The binder covered a largely hydrophobic surface near the C-terminus of replication factor A protein 3 from Sphaeropleales, formed by helices and the loops and strand beside them. All structures and outcomes here were computed, not measured, and each effect rests on a score given to a predicted interface.

Target sequence: MNVDQPTPRVGFPQLKNYIGKTVIFVGKVETLQGQQVQMSAPDGSRVTIQAGNSTFDTQFAEVTGTVVDPMTIREESHVEFGEKFDLNLYNEFLKLSNGQYAELFYPAGFA

Starting binder, 64 residues: GLKYKTYEDFLEAYQKNPVEAIINAAAAMGEKEEEEEEEETKEVKKELIKLFKKAAEEAKKKKQ

The two are predicted to dock like this:
């Protein structure tokens, strides 16, 4: 059973490579508009979360969801990260974990 | 508030679970950036990024 394979953690630049796939996205809530939430990605880009009836209660959240297009994630769940989080430090992690060190974080051979 | 303890705790946590360690560090840095510790916070963040890159580089060498 390959139950421990991690869901990829992505920022805005990676979304286009994950259309149709489940990802984890961390960002800052900017605007709540009905069933959609606009979030700032760790690099400052704007991403739309199709949240449905889900509610976001703090400024920072971790969203697990399916990438619909290069700027949109359909939420499956989220975790509230509270009112303070250093997105810039997290972005440095994303640069390395989705770049030349990706095999360290998402080893294909462990499946 | 335990900056120097946070460094050593970060290294230990990073070896066990690098992703969780970075998330916890980013949360801790967000707390520190709120107040008069801006200069110390920049130095701690700089050190954490260096350690993260060094650890990733060492792990990459082992996978060759």
């Amino acid at each position: 059973m390959n139950v421990d394979q991690p869901t990829p953690r992505v920022g805005f630049p990676q979304l286009k490579n994950y259309i149709g796939k489940t990802v984890i996205f961390v960002g800052k809530v900017e605007t709540l508009q009905g069933q959609q939430v606009q979030m700032s990605a760790p690099d400052g880009s704007r991403v739309t979360i199709q949240a449905g009836n889900s509610t976001f209660d703090t400024q920072f959240a971790e969203v697990t969801g399916t990438v619909v297009d290069p700027m949109t994630i359909r939420e499956e769940s989220h975790v509230e990260f509270g009112e303070k989080f250093d997105l810039n430090l997290y972005n440095e992690f994303l640069k390395l974990s989705n770049g030349q060190y990706a095999e360290l974080f998402y080893p294909a051979g462990f499946a | 508030g335990l900056k120097y303890k946070t460094y050593e705790d970060f290294l230990e946590a990073y070896q066990k679970n690098p992703v969780e360690a970075i998330i916890n560090a980013a949360a801790a840095m967000g707390e520190k950036e709120e107040e008069e510790e801006e200069e110390e916070t920049k130095e701690v963040k700089k050190e954490l990024i260096k350690l993260f890159k060094k650890a990733a580089e060492e792990a990459k060498k082992k996978k060759q």

Helix 2 of the binder lay against the target's Arg9, Phe81, Phe85, Tyr90 and Phe93. Helix 3 ran along the target's Leu89, Leu96, Tyr101 and Leu104, while the target's Lys84 and Asp86 supplied charged partners. Each candidate was made from the best design so far, called the working design, and compared with it. Mutated residues always belong to the binder, and the partners they touch to the target.

## Candidate 1

The first candidate combined Val19→Asp, Thr41→Glu, Lys45→Gly and Ala59→Ile. Val19 had rested on Arg9, Phe93 and Phe105, and Ala59 on Leu104. Lys45 had formed a salt bridge with Asp86 and touched Asn88 and Leu89, while Thr41 had no steady partner.

It scored below the starting design, which was kept, and could not be placed reliably on the target. A carboxylate among aromatic rings and the loss of a salt bridge were both plausible causes.

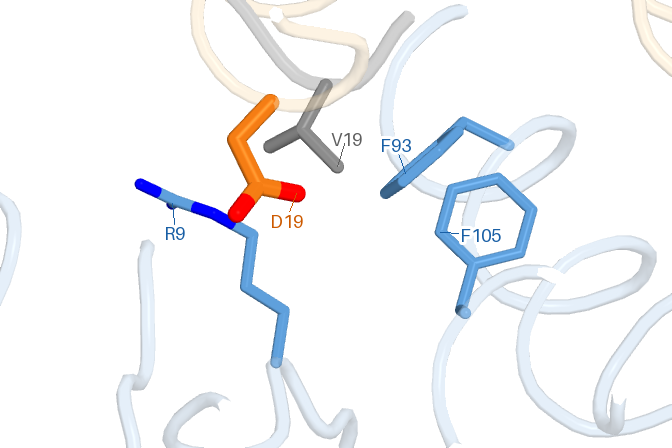
Val19→Asp beside Arg9, Phe93 and Phe105, with the old side chain in gray, the new one in orange and the target's residues in blue. Throughout, dashed lines are the polar contacts of just the one model drawn; some don't hold up in repeat predictions, and the text doesn't count them.

## Candidate 2

Tyr14→Phe removed a hydroxyl from a helix 1 residue that had only grazed Phe105.

This was predicted to strengthen binding and became the working design. Phe14 packed against Leu104, and the binder's Ile23 gained Phe85, although Val19 lost Phe93. The less polar ring probably suited this hydrophobic patch better.

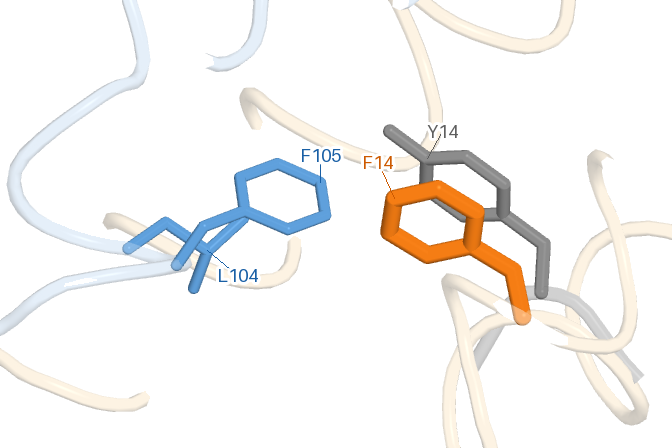
Tyr14→Phe with the target's Leu104 and Phe105.

## Candidate 3

Phe14→Gln, Ala27→Val, Glu31→Ile and Ala56→Ser came together. Phe14 had contacted Leu104, Glu31 had lain against Lys84, and Ala56 against Tyr101. Ala27 had just brushed Lys84 and Phe85.

The candidate was far inferior by the score and was dropped, with no dependable binding pose. It made two nonpolar contact residues polar and removed an acid beside a lysine, any of which may have contributed.

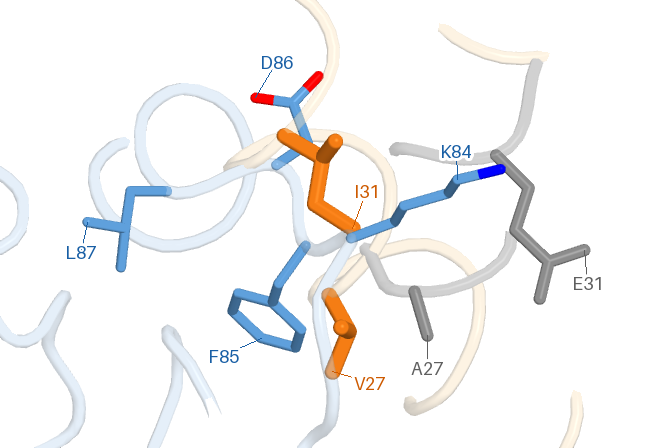
Glu31→Ile and Ala27→Val laid onto the earlier design's pose, near the target's Lys84, Phe85, Asp86 and Leu87.

## Candidate 4

Val19→Ile enlarged a helix 2 side chain then touching Arg9 and Phe105.

It ranked lower, so valine stayed. Ile19 kept Arg9 and exchanged Phe105 for Phe93. Elsewhere in the binder, Lys45 gained Leu89, but Ile23 lost Phe85 and Tyr90. In this setting, the extra bulk may have shifted helix 2 at its neighbor's expense.

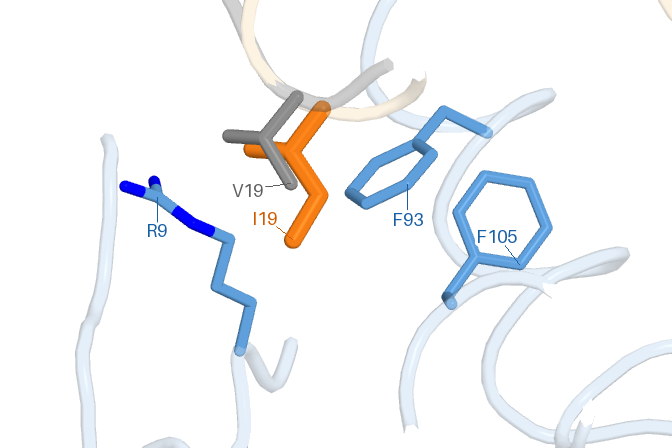
Val19→Ile among the target's Arg9, Phe93 and Phe105.

## Candidate 5

This candidate carried Val19→Arg, Glu34→Tyr, Phe52→Leu and Lys60→His. Val19 had contacted Arg9 and Phe105, Glu34 had met Lys84, and Lys60 had met Tyr101. Phe52 had sat among Phe93, Leu96 and Phe105.

The set was predicted to diminish binding and was not kept. Arg19 touched Pro6 and Phe93 and hydrogen-bonded to the Phe105 backbone. Tyr34 and His60 kept their partners, and Leu52 traded Phe105 for Glu92. The binder's Ile23 again lost Phe85 and Tyr90, and Met29 lost Leu89, so looser packing along helix 2 may have outweighed the new hydrogen bond.

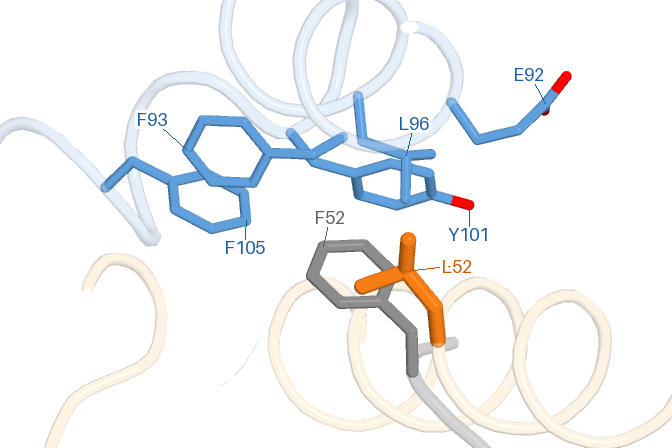
Phe52→Leu with the target's Glu92, Phe93, Leu96, Tyr101 and Phe105.

## Candidate 6

Lys45→Arg exchanged one basic residue for another at the helix 3 salt bridge to Asp86.

The score was essentially unchanged, and lysine was retained. Arg45 preserved the bridge and also reached Asn88 and Leu89. Either positive side chain appeared adequate.

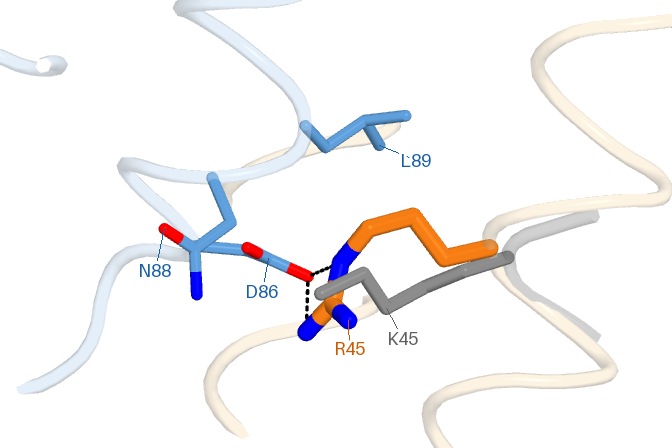
Lys45→Arg beside the target's Asp86, Asn88 and Leu89.

## Candidate 7

The mutations were Gly30→Ile, Glu33→Tyr, Ala56→Leu and Glu57→His. Gly30 had lightly touched Lys84, Phe85 and Asp86, and Glu33 had sat near the like charge of Asp86. Ala56 and Glu57 had both contacted Tyr101, the latter with a hydrogen bond.

The candidate ranked far lower and was discarded, its position on the target uncertain. A branched side chain in place of glycine may have crowded the target's loop, though nothing isolated that mutation.

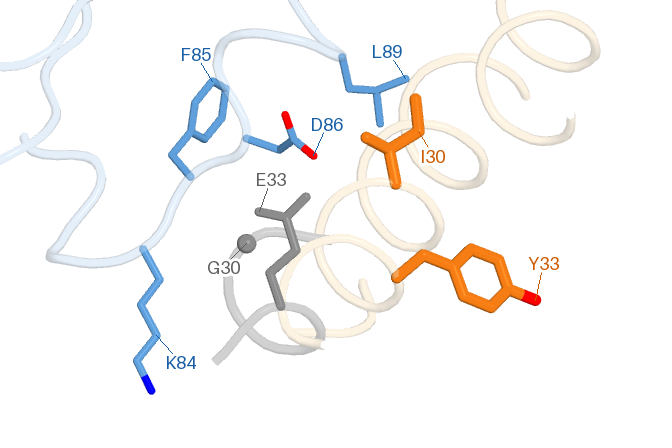
Glu33→Tyr and Gly30→Ile laid onto the earlier design's pose, near the target's Lys84, Phe85, Asp86 and Leu89.

## Candidate 8

Ile49→Ala and Ala59→Ile shrank one helix 3 residue and enlarged another. Ile49 had packed against Leu89 and Glu92, and Ala59 against Leu104.

The pair scored far below the working design and was set aside. No trustworthy pose emerged. Lost packing at 49 or crowding at 59 could have been responsible, and Ala59→Ile had also been part of candidate 1.

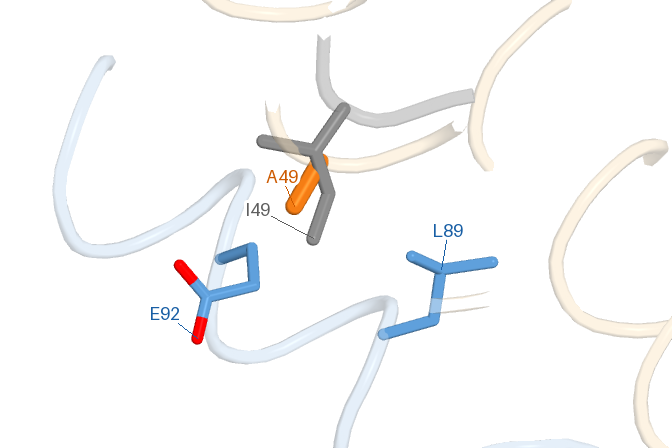
Ile49→Ala with the target's Leu89 and Glu92.

## Candidate 9

Leu48→Tyr put a ring where the helix 3 leucine had scarcely reached Leu89.

Predicted to boost binding, it was carried forward. Tyr48 packed on Leu89 as the binder's Ile49 let go of it, and the binder's Ala25 gained Phe93. The longer side chain probably covered the target's leucine more fully.

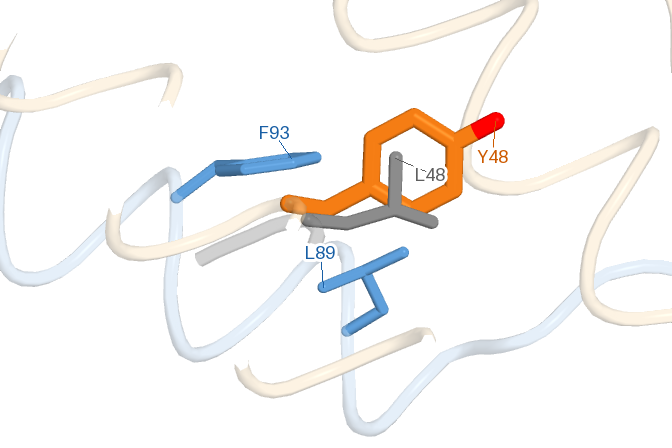
Leu48→Tyr near the target's Leu89 and Phe93.

## Candidate 10

Met29→Lys placed a charge on helix 2, where methionine had lain against Asp86 and Leu89.

This was predicted to weaken binding greatly, and methionine stayed. The model no longer settled on a reliable complex. Although a lysine near Asp86 might seem attractive, the position probably needed a nonpolar side chain, since burying a charge is costly.

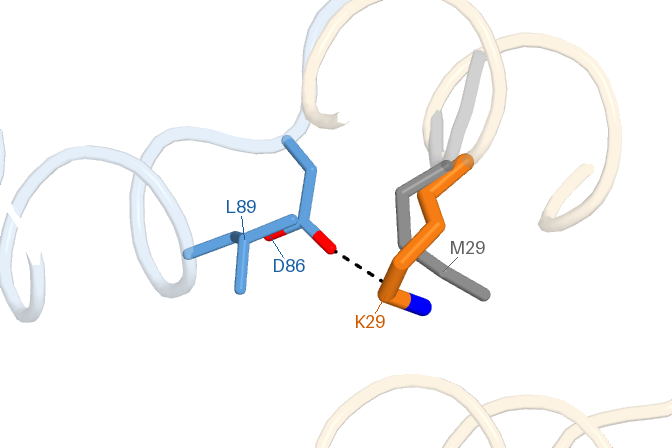
Met29→Lys beside the target's Asp86 and Leu89.

## Candidate 11

Phe52→Met and Ala56→Leu altered adjacent turns of helix 3. Phe52 had by then been touching Phe93, Leu96, Tyr101 and Phe105, and Ala56 only Tyr101.

The pair was superior by the score and entered the working design. Met52 kept Phe93 and Leu96, while Leu56 spread across Leu96, Tyr101, Leu104 and Phe105. The binder's Phe14 moved from Phe105 to Phe93, and Ile22 gained Leu89 and Tyr90 as Ile23 lost Phe85 and Tyr90.

The slimmer methionine may have made room for leucine. That would fit candidate 7, where Leu56 accompanied Phe52, but neither mutation was tested alone.

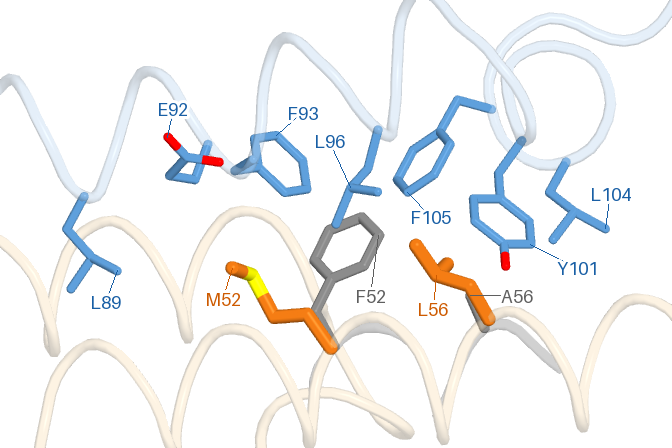
Phe52→Met and Ala56→Leu against the target's Phe93, Leu96, Tyr101, Leu104 and Phe105.

## Candidate 12

Glu33→Lys and Glu57→His replaced two acids. Glu33 had been close to Asp86, and Glu57 had hydrogen-bonded to Gln100 and Tyr101.

The candidate ranked about level and was not adopted. Lys33 barely met Asp86, and His57 barely met Tyr101. Either both sites mattered little, or relief of repulsion offset the lost hydrogen bonds.

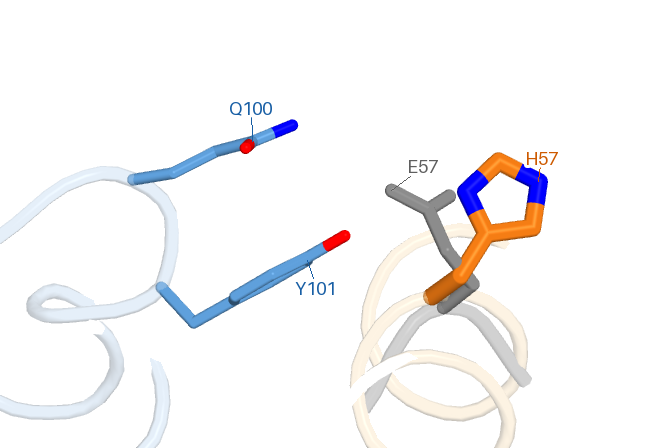
Glu57→His with the target's Gln100 and Tyr101.

## Candidate 13

Ile22→Ser shortened a helix 2 residue packed against Leu89, Tyr90 and Phe93.

Predicted binding hardly moved, and isoleucine remained. Ser22 kept only Phe93, but the binder's Ile23 picked up Tyr90, Ala27 gained Phe85, and Ile49 regained Leu89. These other contacts may have compensated.

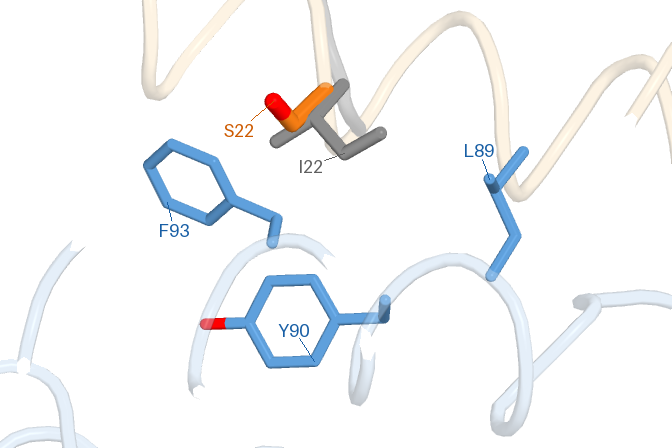
Ile22→Ser among the target's Leu89, Tyr90 and Phe93.

## Candidate 14

Val19→Ile returned, now with Ala27→Lys. Val19 had been touching only Arg9, and Ala27 had skimmed Lys84 and Phe85.

The two designs scored about the same, so neither mutation was kept. Ile19 added Phe93 and Lys27 lay along Phe81 and Phe85, while the binder's Ala26 lost its packing on Asp86. The added contacts brought no evident net benefit.

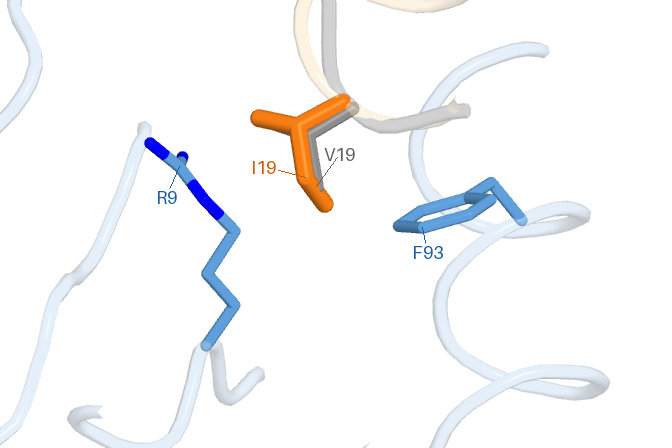
Val19→Ile with the target's Arg9 and Phe93.

## Candidate 15

Val19→Asp, Met29→Ala, Lys45→Gly and Leu56→Ala were made at once. Val19 had contacted Arg9, Met29 and Lys45 had both met Asp86, and Leu56 had covered Leu96, Tyr101, Leu104 and Phe105.

Predicted binding fell sharply, and the candidate was rejected. It had no dependable pose, probably because hydrophobic packing and a salt bridge were removed together.

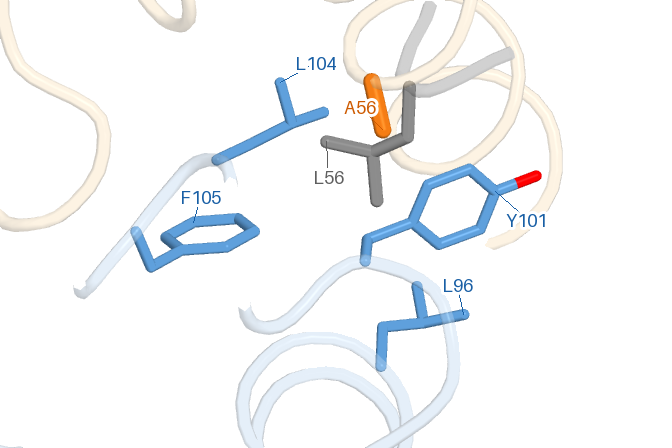
Leu56→Ala facing the target's Leu96, Tyr101, Leu104 and Phe105.

## Candidate 16

Lys45→Arg was tried in the updated working design, where lysine still paired with Asp86.

Once more the score showed no real difference, and lysine stayed. Arg45 held the salt bridge and added Asn88 and Leu89, suggesting again that the charge mattered more than the extra reach.

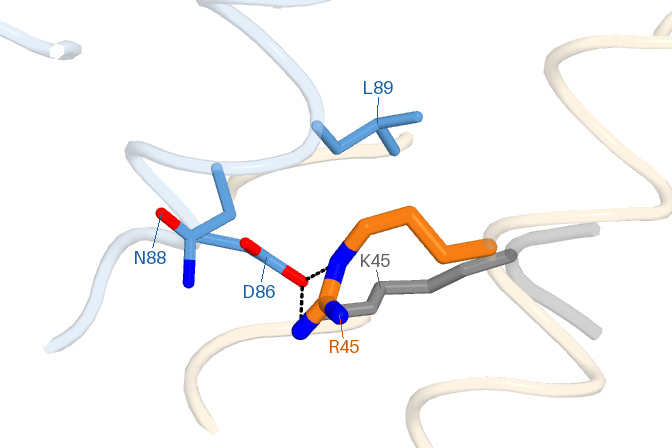
Lys45→Arg with the target's Asp86, Asn88 and Leu89.

## Candidate 17

This candidate joined Val19→Ile, Met29→Leu, Glu36→Met and Lys45→Arg. Val19 had touched Arg9, Met29 had packed on Asp86, and Lys45 had formed a salt bridge with it. Glu36, in a loop, had no steady partner.

It scored above the working design and replaced it. Ile19 added Phe93, Leu29 stayed on Asp86, and Arg45 kept the bridge while reaching Asn88 and Leu89. Met36 made no lasting contact. The binder's Lys63 left Leu104 and hydrogen-bonded to the Glu103 backbone.

Neither Ile19 nor Arg45 had helped earlier, and Leu29 and Met36 were never isolated, so the contacts did not reveal the source of the gain.

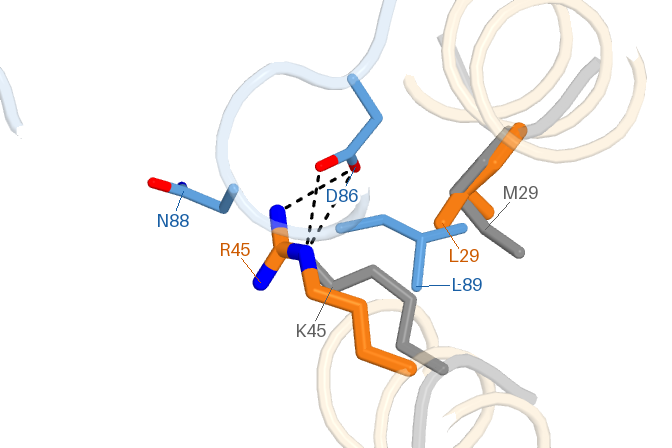
Lys45→Arg and Met29→Leu beside the target's Asp86, Asn88 and Leu89.

## The final design

Candidate 17 was the best overall, ranking far higher than the start, with a confidently predicted interface. It carried Tyr14→Phe, Val19→Ile, Met29→Leu, Glu36→Met, Lys45→Arg, Leu48→Tyr, Phe52→Met and Ala56→Leu.

Final sequence: GLKYKTYEDFLEAFQKNPIEAIINAAAALGEKEEEMEEEETKEVRKEYIKLMKKALEEAKKKKQ

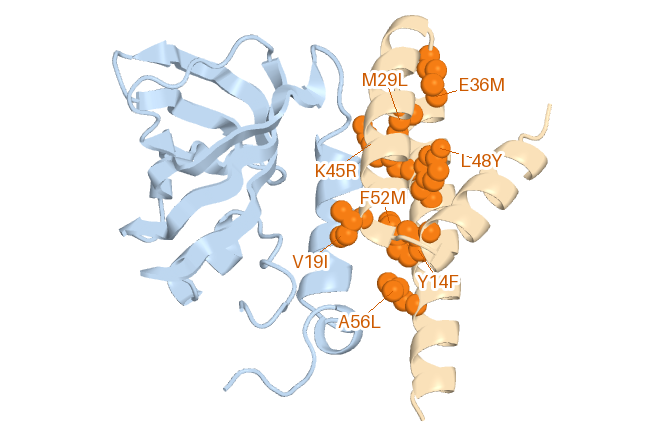
The final complex, with the target in pale blue, the binder in pale orange and the side chains that differ from the start as orange spheres.

## What the predictions favored

The predictions favored close nonpolar packing on the target's Leu89, Phe93, Leu96, Tyr101, Leu104 and Phe105. On the binder, phenylalanine at 14 and tyrosine at 48 each helped alone, and methionine at 52 with leucine at 56 helped as a pair. Position 19 suited valine or isoleucine, depending on the surrounding sequence.

At the target's Asp86, every working design had a nonpolar residue at binder position 29 and lysine or arginine at 45. The final design also hydrogen-bonded to the Asp86 backbone through Ala26, and its Glu34 paired with the target's Lys84. Binder position 22 tolerated serine, and 33 and 57 tolerated a joint change.

The clearest thing to avoid was lysine at 29. Charge at 19, glycine at 45, alanine at 49, isoleucine at 30 or 59, and polar residues at 14 or 56 appeared only in lower-scoring combinations, so the predictions argued against them less directly.